Engineer: The target is a putative transcriptional regulator of the AsnC family.

Target sequence: MAADGLDEIDYGILHLLQQNARATTPVDMAEQLPVTDTTIRNRIERLEDDGIIEGYVPIIDYEKAGFPIRLQFSCTAATEDRQEVAERALELPQIVKVDEMLSARENIQALAVANNTEEVNEITSRLDDLPLTIERERLLRKTRGRPFDSFAGDVVEEHRPGDRQE

Starting minibinder: SNKYSNYTPEEKLENLKEQLQELEELAGEYPVDLIKAMMEQAGERYSRQADQKATLILEQDGDSLKVVEIIIEDQ

Computed backbone of the complex, before any changes:
């Protein structure tokens, strides 16, 4: 169950981590938030323990990493099995993301990366072995994304030292 | 047949045709063996899910790949 009691400091931490979690320390955050770095460390630990922060991973351009084929599979699983089937799909080699949709049709969307046609055939076969129907597969040309940017703009901007940008 | 899909046989055939058309449009941008494999997988998937078999007649001209005919037969 998600906590409804995240405060402005918690949201400020999420905002700053989403900018660059690898390079942003609690000391850095304390320069932009009205709390100490010790408080920030404790808040981050709680956010992690509560599952609000699920982890830290690099965002990778798979094409540049040597996997130029990206496929999106649109699949249908029975409603009662959808969660289990989605979890099993995510465990398959080369599947990097699975979305569950609130729908009777095409309620599992799986994203795969592949190096060549043989790998495409292999992941398609493994996915086909699950209790689902592959309805469609599409080559994915490009993904664009950015972090959610409305967590805590006000609290972070109000605390920035001496800089009013035009 | 596949008990997990909610699409009718007519909708499944339309989905196959749409996929094949999309793959034809990508010919030349991707290796032809990949496009052909995806077309054949789509036809085989249709055949497993329907009471009908789809046989694809494909024509390759260099990097171009075209679906000349889709033959539908009862199974």
């Amino acid at each position: 169950m998600a906590a409804d009691g995240l405060d402005e400091i918690d949201y400020g931490i999420l905002h700053l981590l989403q900018q660059n979690a690898r390079a942003t320390t609690p000391v850095d955050m304390a320069e932009q938030l009205p709390v100490t770095d010790t408080t920030i460390r404790n808040r981050i630990e709680r956010l992690e323990d509560d599952g609000i922060i699920e982890g830290y991973v690099p965002i990778i351009d798979y094409e540049k990493a040597g996997f130029p084929i990206r496929l999106q599979f649109s699949c249908t699983a029975a409603t009662e099995d959808r969660q289990e089937v989605a979890e099993r799909a995510l465990e398959l080699p080369q599947i990097v993301k699975v979305d569950e949709m609130l729908s009777a049709r095409e309620n599992i969307q799986a994203l795969a990366v592949a190096n060549n046609t043989e790998e495409v055939n292999e992941i398609t076969s493994r996915l086909d072995d699950l209790p689902l129907t592959i309805e469609r597969e599409r080559l994915l040309r490009k993904t664009r994304g950015r972090p959610f940017d409305s967590f805590a703009g006000d609290v972070v901007e109000e605390h920035r030292p001496g800089d009013r940008q035009e | 047949s596949n008990k997990y899909s909610n699409y009718t046989p007519e909708e499944k055939l339309e989905n196959l045709k749409e996929q094949l058309q999309e793959l034809e449009e990508l010919a030349g941008e991707y290796p032809v063996d990949l496009i052909k494999a995806m077309m054949e997988q789509a036809g085989e998937r249709y055949s497993r899910q329907a009471d009908q078999k789809a046989t694809l007649i494909l024509e390759q001209d260099g990097d171009s790949l075209k679906v000349v005919e889709i033959i539908i037969e009862d199974q």

Analyst: Every structure and binding outcome here is computed rather than measured.

Engineer: After Tyr7Phe, in its opening loop, does the binder hold the target more or less avidly?

Analyst: Apparently neither; predicted binding looks unchanged. Either ring rests against target Arg105, Glu106 and Glu135, but phenylalanine lacks the hydroxyl that hydrogen-bonds to Glu106. The starting design remains the parent.

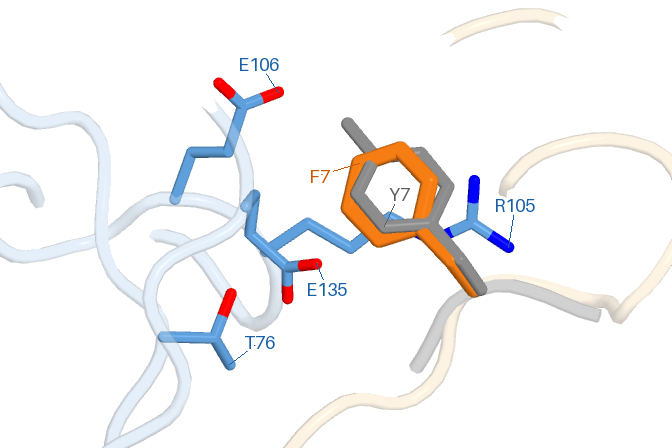
Tyr7Phe, with the old side chain gray, the new one orange, and target residues including Arg105, Glu106 and Glu135 blue. The close-ups each come from a single predicted structure, whose polar contacts are dashed; the discussion ignores those that don't recur across predictions.

Engineer: Does Glu22Asn/Arg45Lys, in helices 1 and 2, bring stronger binding than the parent's?

Analyst: No, predicted binding weakens. In the parent, Glu22 forms a salt bridge with target Arg136, while Arg45 pairs with target Glu137 and lies against Ile134. The mutant cannot be placed reliably, and either mutation could be responsible.

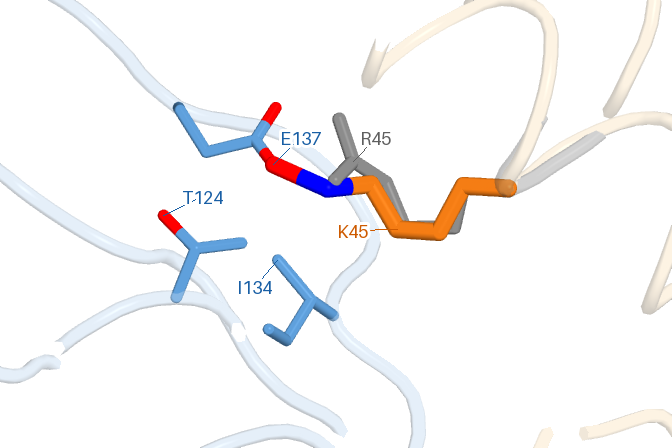
Arg45Lys beside target Thr124, Ile134 and Glu137.

Engineer: Does Glu40Leu, in helix 2, undermine what the parent does well?

Analyst: No, it is predicted to keep pace. Neither side chain steadily touches the target, which probably explains the tolerance, although binder Leu34 loses its backbone hydrogen bond to target Thr117. The parent stays.

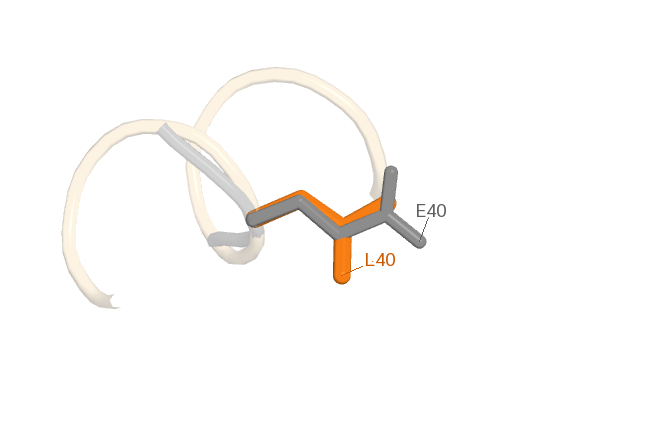
Glu40Leu, with no target residue near enough to draw.

Engineer: With Asn2Asp/Arg45Val, in the opening loop and helix 2, is binding more or less avid?

Analyst: Less avid, the prediction suggests. Binder Asn2 only grazes target Thr133, whereas valine cannot reproduce Arg45's salt bridge to target Glu137. That makes position 45 the likelier cause, but the mutations come together and the mutant's placement is uncertain.

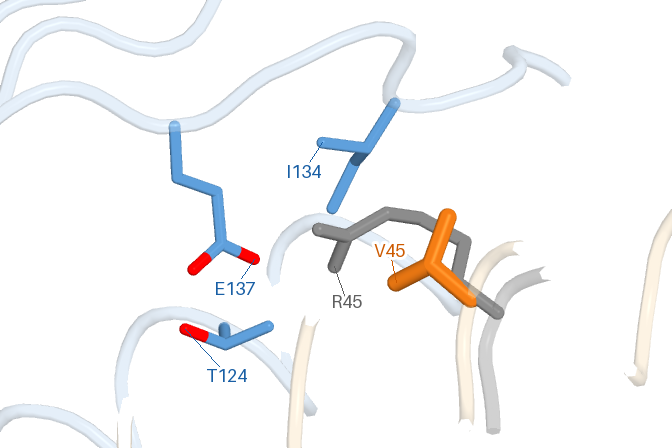
Arg45Val beside target Thr124, Ile134 and Glu137.

Engineer: Does Ile35Leu/Met38Arg, both in helix 2, strengthen binding over the parent?

Analyst: Yes, stronger binding is predicted, and this becomes the parent. Binder residue 35 brushes target Leu139 either way. Met38 sits against target Leu71 and Leu139; arginine keeps Leu139, meets Val120, hydrogen-bonds to Asn121 and forms a salt bridge with Glu137. Its long stem and charged tip plausibly suit a hydrophobic patch with a polar rim, though its effect is not isolated. Contacts shift elsewhere too: binder Asn15 gains a hydrogen bond to target Arg136, while binder Glu22 loses its bridge there.

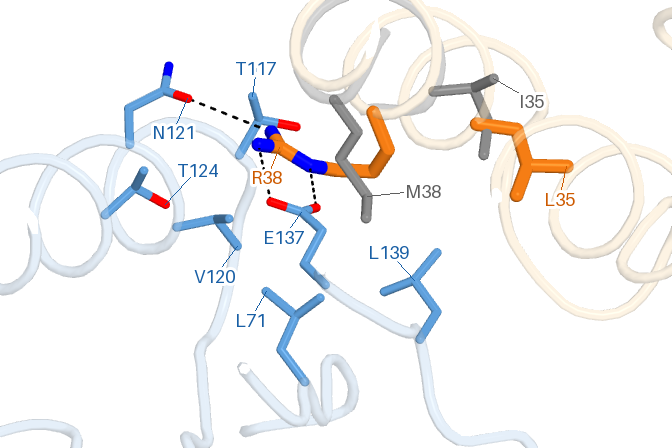
Ile35Leu/Met38Arg with target Leu71, Val120, Asn121, Glu137 and Leu139.

Engineer: Does Tyr7Phe undermine this new parent?

Analyst: No, it builds on it in the prediction and is carried forward. Again the ring stays against target Arg105, Glu106 and Glu135 and gives up the hydrogen bond to Glu106. The contacts don't explain why it helps now, but a mutation's value can depend on the surrounding sequence.

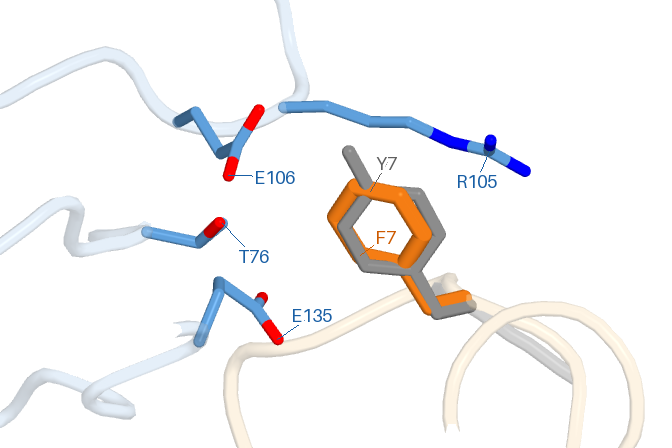
Tyr7Phe among target Thr76, Arg105, Glu106 and Glu135.

Engineer: After Glu22Trp, in helix 1, does the binder attach more or less avidly?

Analyst: Less avidly, as modelled. In this parent, Glu22 forms a salt bridge with target Arg138. Tryptophan lies against target Arg136 and Arg138 but offers no charge, suggesting that this basic patch prefers an acidic partner to a large ring.

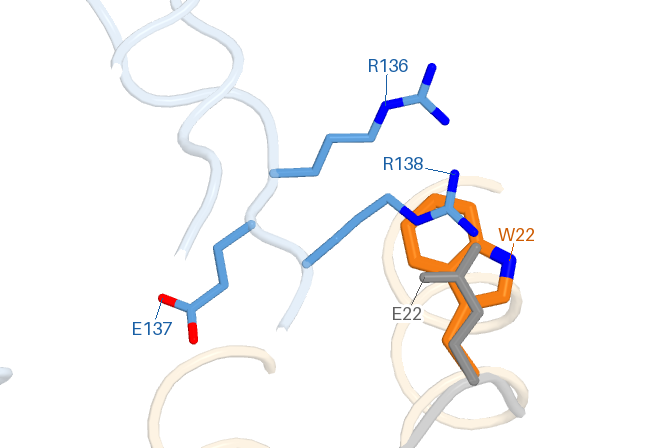
Glu22Trp beside target Arg136, Glu137 and Arg138.

Engineer: Does Tyr4His/Asn15Glu, in the opening loop and helix 1, give tighter binding than the parent's?

Analyst: No, predicted binding weakens sharply. Binder Tyr4 nestles against target Pro131 and Leu132, with a backbone hydrogen bond to Thr133; the smaller, more polar histidine only skims that surface. Binder residue 15 trades a hydrogen bond to target Arg136 for a salt bridge. Losing the tyrosine's packing may outweigh that gain, though neither mutation appears alone.

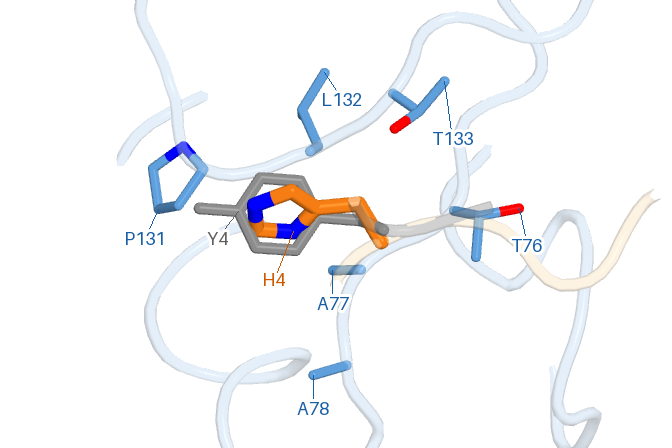
Tyr4His near target Thr76, Ala77, Pro131, Leu132 and Thr133.

Engineer: Does Glu11Asp, in helix 1, undercut the parent's hold?

Analyst: Yes, severely, according to the prediction. Both acids form a salt bridge with target Arg105, and elsewhere binder Tyr30 loses contact with target Ile69. The shorter aspartate might shift the binder to keep its bridge, but the contacts don't account for so large a drop.

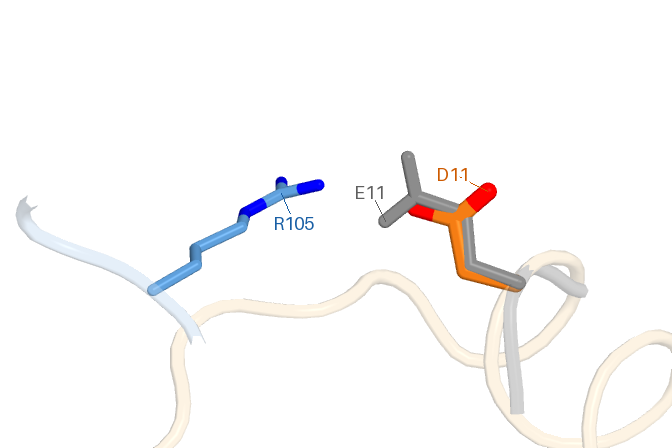
Glu11Asp beside target Arg105.

Engineer: With Ser1Asn/Ala37Asn, at the amino terminus and in helix 2, is binding more or less avid?

Analyst: More avid, by prediction, so this mutant becomes the parent. Binder Asn1 keeps serine's backbone hydrogen bond to target Thr133, and its amide also bonds to the backbone of Leu130 and Leu132. Binder Asn37 reaches target Thr117, where alanine has no steady contact, and binder Arg38 gains a hydrogen bond to target Thr124. Either mutation, or both, may contribute.

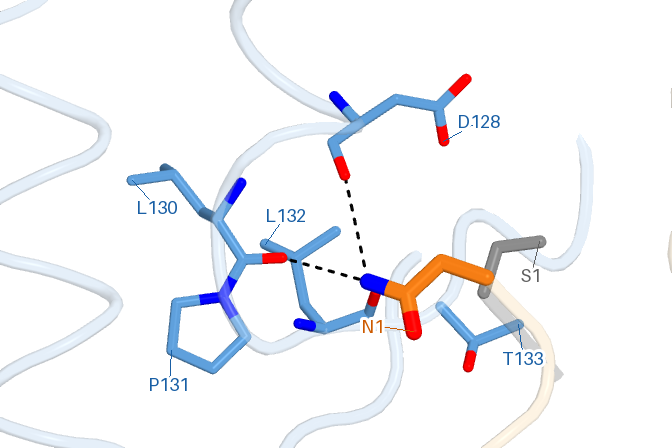
Ser1Asn near target Leu130, Pro131, Leu132 and Thr133.

Engineer: Does Tyr30Phe/Ala50Val, in the loops flanking helix 2, produce stronger binding?

Analyst: No, computed binding is far weaker, with no dependable arrangement of the complex. The parent's Tyr30 rests on target Ile69 and Leu139 and hydrogen-bonds to the backbone of Leu140, while its Ala50 makes no steady contact. The missing hydroxyl is a reasonable suspect, but valine could also disturb its own loop.

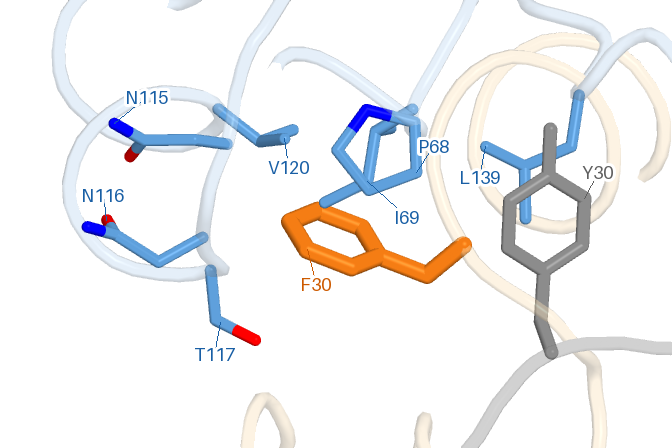
Tyr30Phe, laid onto the parent's pose, near target Ile69, Thr117 and Leu139.

Engineer: Does Asn1Val/Leu35Glu, at the terminus and in helix 2, undermine what the parent does well?

Analyst: Yes, predicted binding falls steeply. Valine loses Asn1's hydrogen bonds to target Leu130, Leu132 and Thr133, and glutamate loses Leu35's light touch on target Leu139. Binder Leu23 and Tyr30 also part from target Leu139 and Ile69, respectively. Both a released terminus and a charge near hydrophobic packing could be costly.

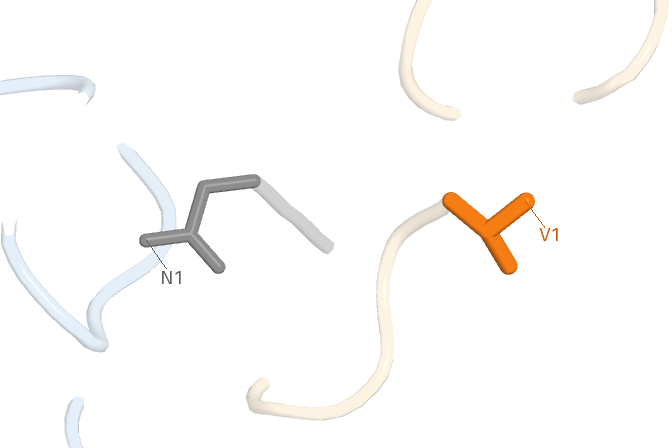
Asn1Val, with the parent laid onto the mutant's pose and no target residue near enough to draw.

Engineer: After Leu34Phe/Arg38Asp, both in helix 2, does the binder grip more or less avidly?

Analyst: Far less avidly, as modelled. Binder Phe34 keeps leucine's contacts with target Ile69 and Thr117 but misses Leu139. Binder Asp38 loses arginine's contacts with target Val120, Asn121 and Thr124, and puts a negative charge beside Glu137 in place of a salt bridge. Repulsion probably contributes, although phenylalanine may share the cost.

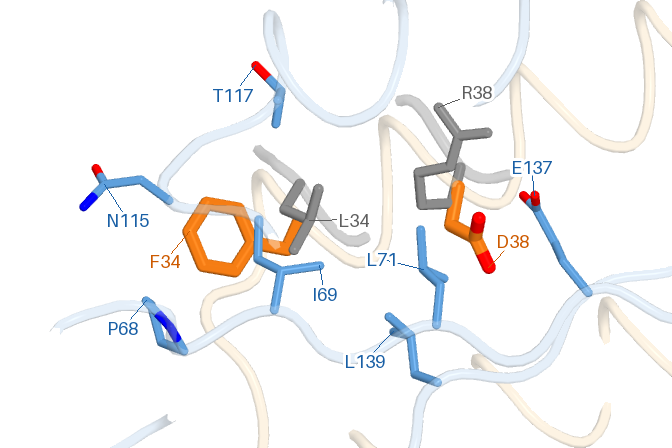
Leu34Phe/Arg38Asp with target Ile69, Thr117, Glu137 and Leu139.

Engineer: Does Gln49Ile, at the end of helix 2, bring stronger binding than the parent's?

Analyst: No, binding is expected to weaken. Glutamine hydrogen-bonds to the backbone of target Ile134; isoleucine's side chain cannot, and leans on Thr133 instead. Binder Asn1 also loses bonds to target Leu132 and Thr133, and binder Lys12 its salt bridge to target Glu135. This target strand seems to prefer a polar partner here.

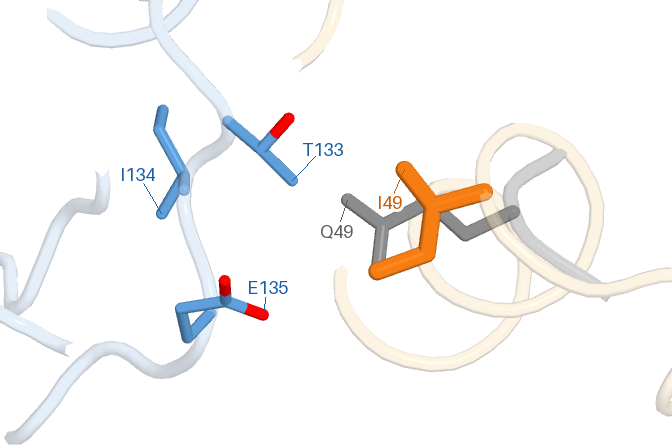
Gln49Ile beside target Thr133, Ile134 and Glu135.

Engineer: Does Asn15His/Leu26Trp, both in helix 1, erode the parent's hold?

Analyst: Yes, the predicted loss is large, and no trustworthy placement emerges. In the parent, Asn15 only brushes target Glu135 and Arg136, while Leu26 fits against target Leu139. Tryptophan may be too bulky there, but histidine's part is unknown.

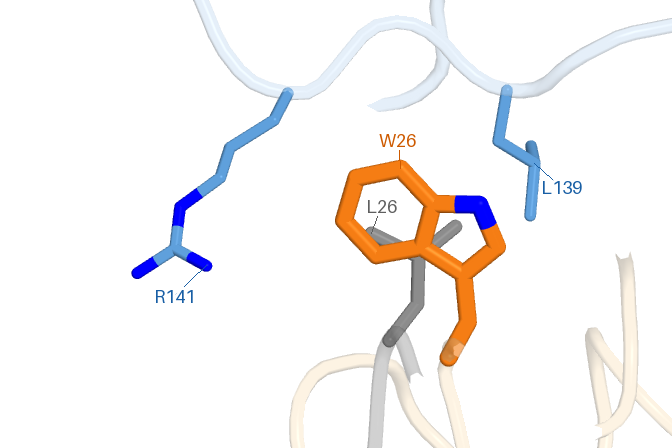
Leu26Trp near target Leu139 and Arg141.

Engineer: Which design comes out best overall?

Analyst: The one carrying Ser1Asn/Tyr7Phe/Ile35Leu/Ala37Asn/Met38Arg. It is predicted to bind far better than the start, with a confidently modelled interface.

Final sequence: NNKYSNFTPEEKLENLKEQLQELEELAGEYPVDLLKNRMEQAGERYSRQADQKATLILEQDGDSLKVVEIIIEDQ

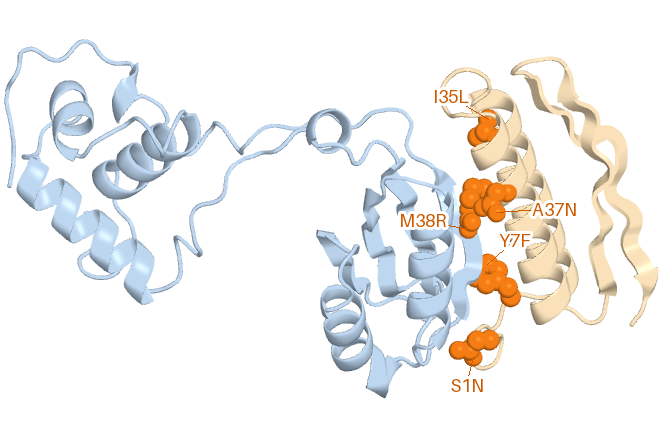
The final complex, with the target pale blue, the binder pale orange and side chains that differ from the start as orange spheres.

Engineer: What does this target want from a binder?

Analyst: The predictions favor complementary charges: binder Glu11, Glu18, Glu22 and Glu29 facing target Arg105, Arg136, Arg138 and Arg141, and binder Lys12, Arg38, Arg45 and Arg48 facing target Glu135, Glu137 and Asp128.

They also favor binder leucines at 23, 26 and 34, with Tyr30, around target Leu139 and Ile69, and rings in the opening loop, Tyr4 and Phe7. Amides at binder positions 1 and 49 reach the target's backbone, and another at 37 meets target Thr117. Binder position 40 tolerates leucine.

Single mutations argue against shortening binder Glu11, replacing Glu22 with a bulky neutral ring, or making Gln49 hydrophobic. Less certainly, since the evidence comes from paired mutations, the predictions favor keeping binder Tyr4, Arg45 and the Tyr30 hydroxyl, and avoiding larger side chains around target Leu139 or an acid beside target Glu137.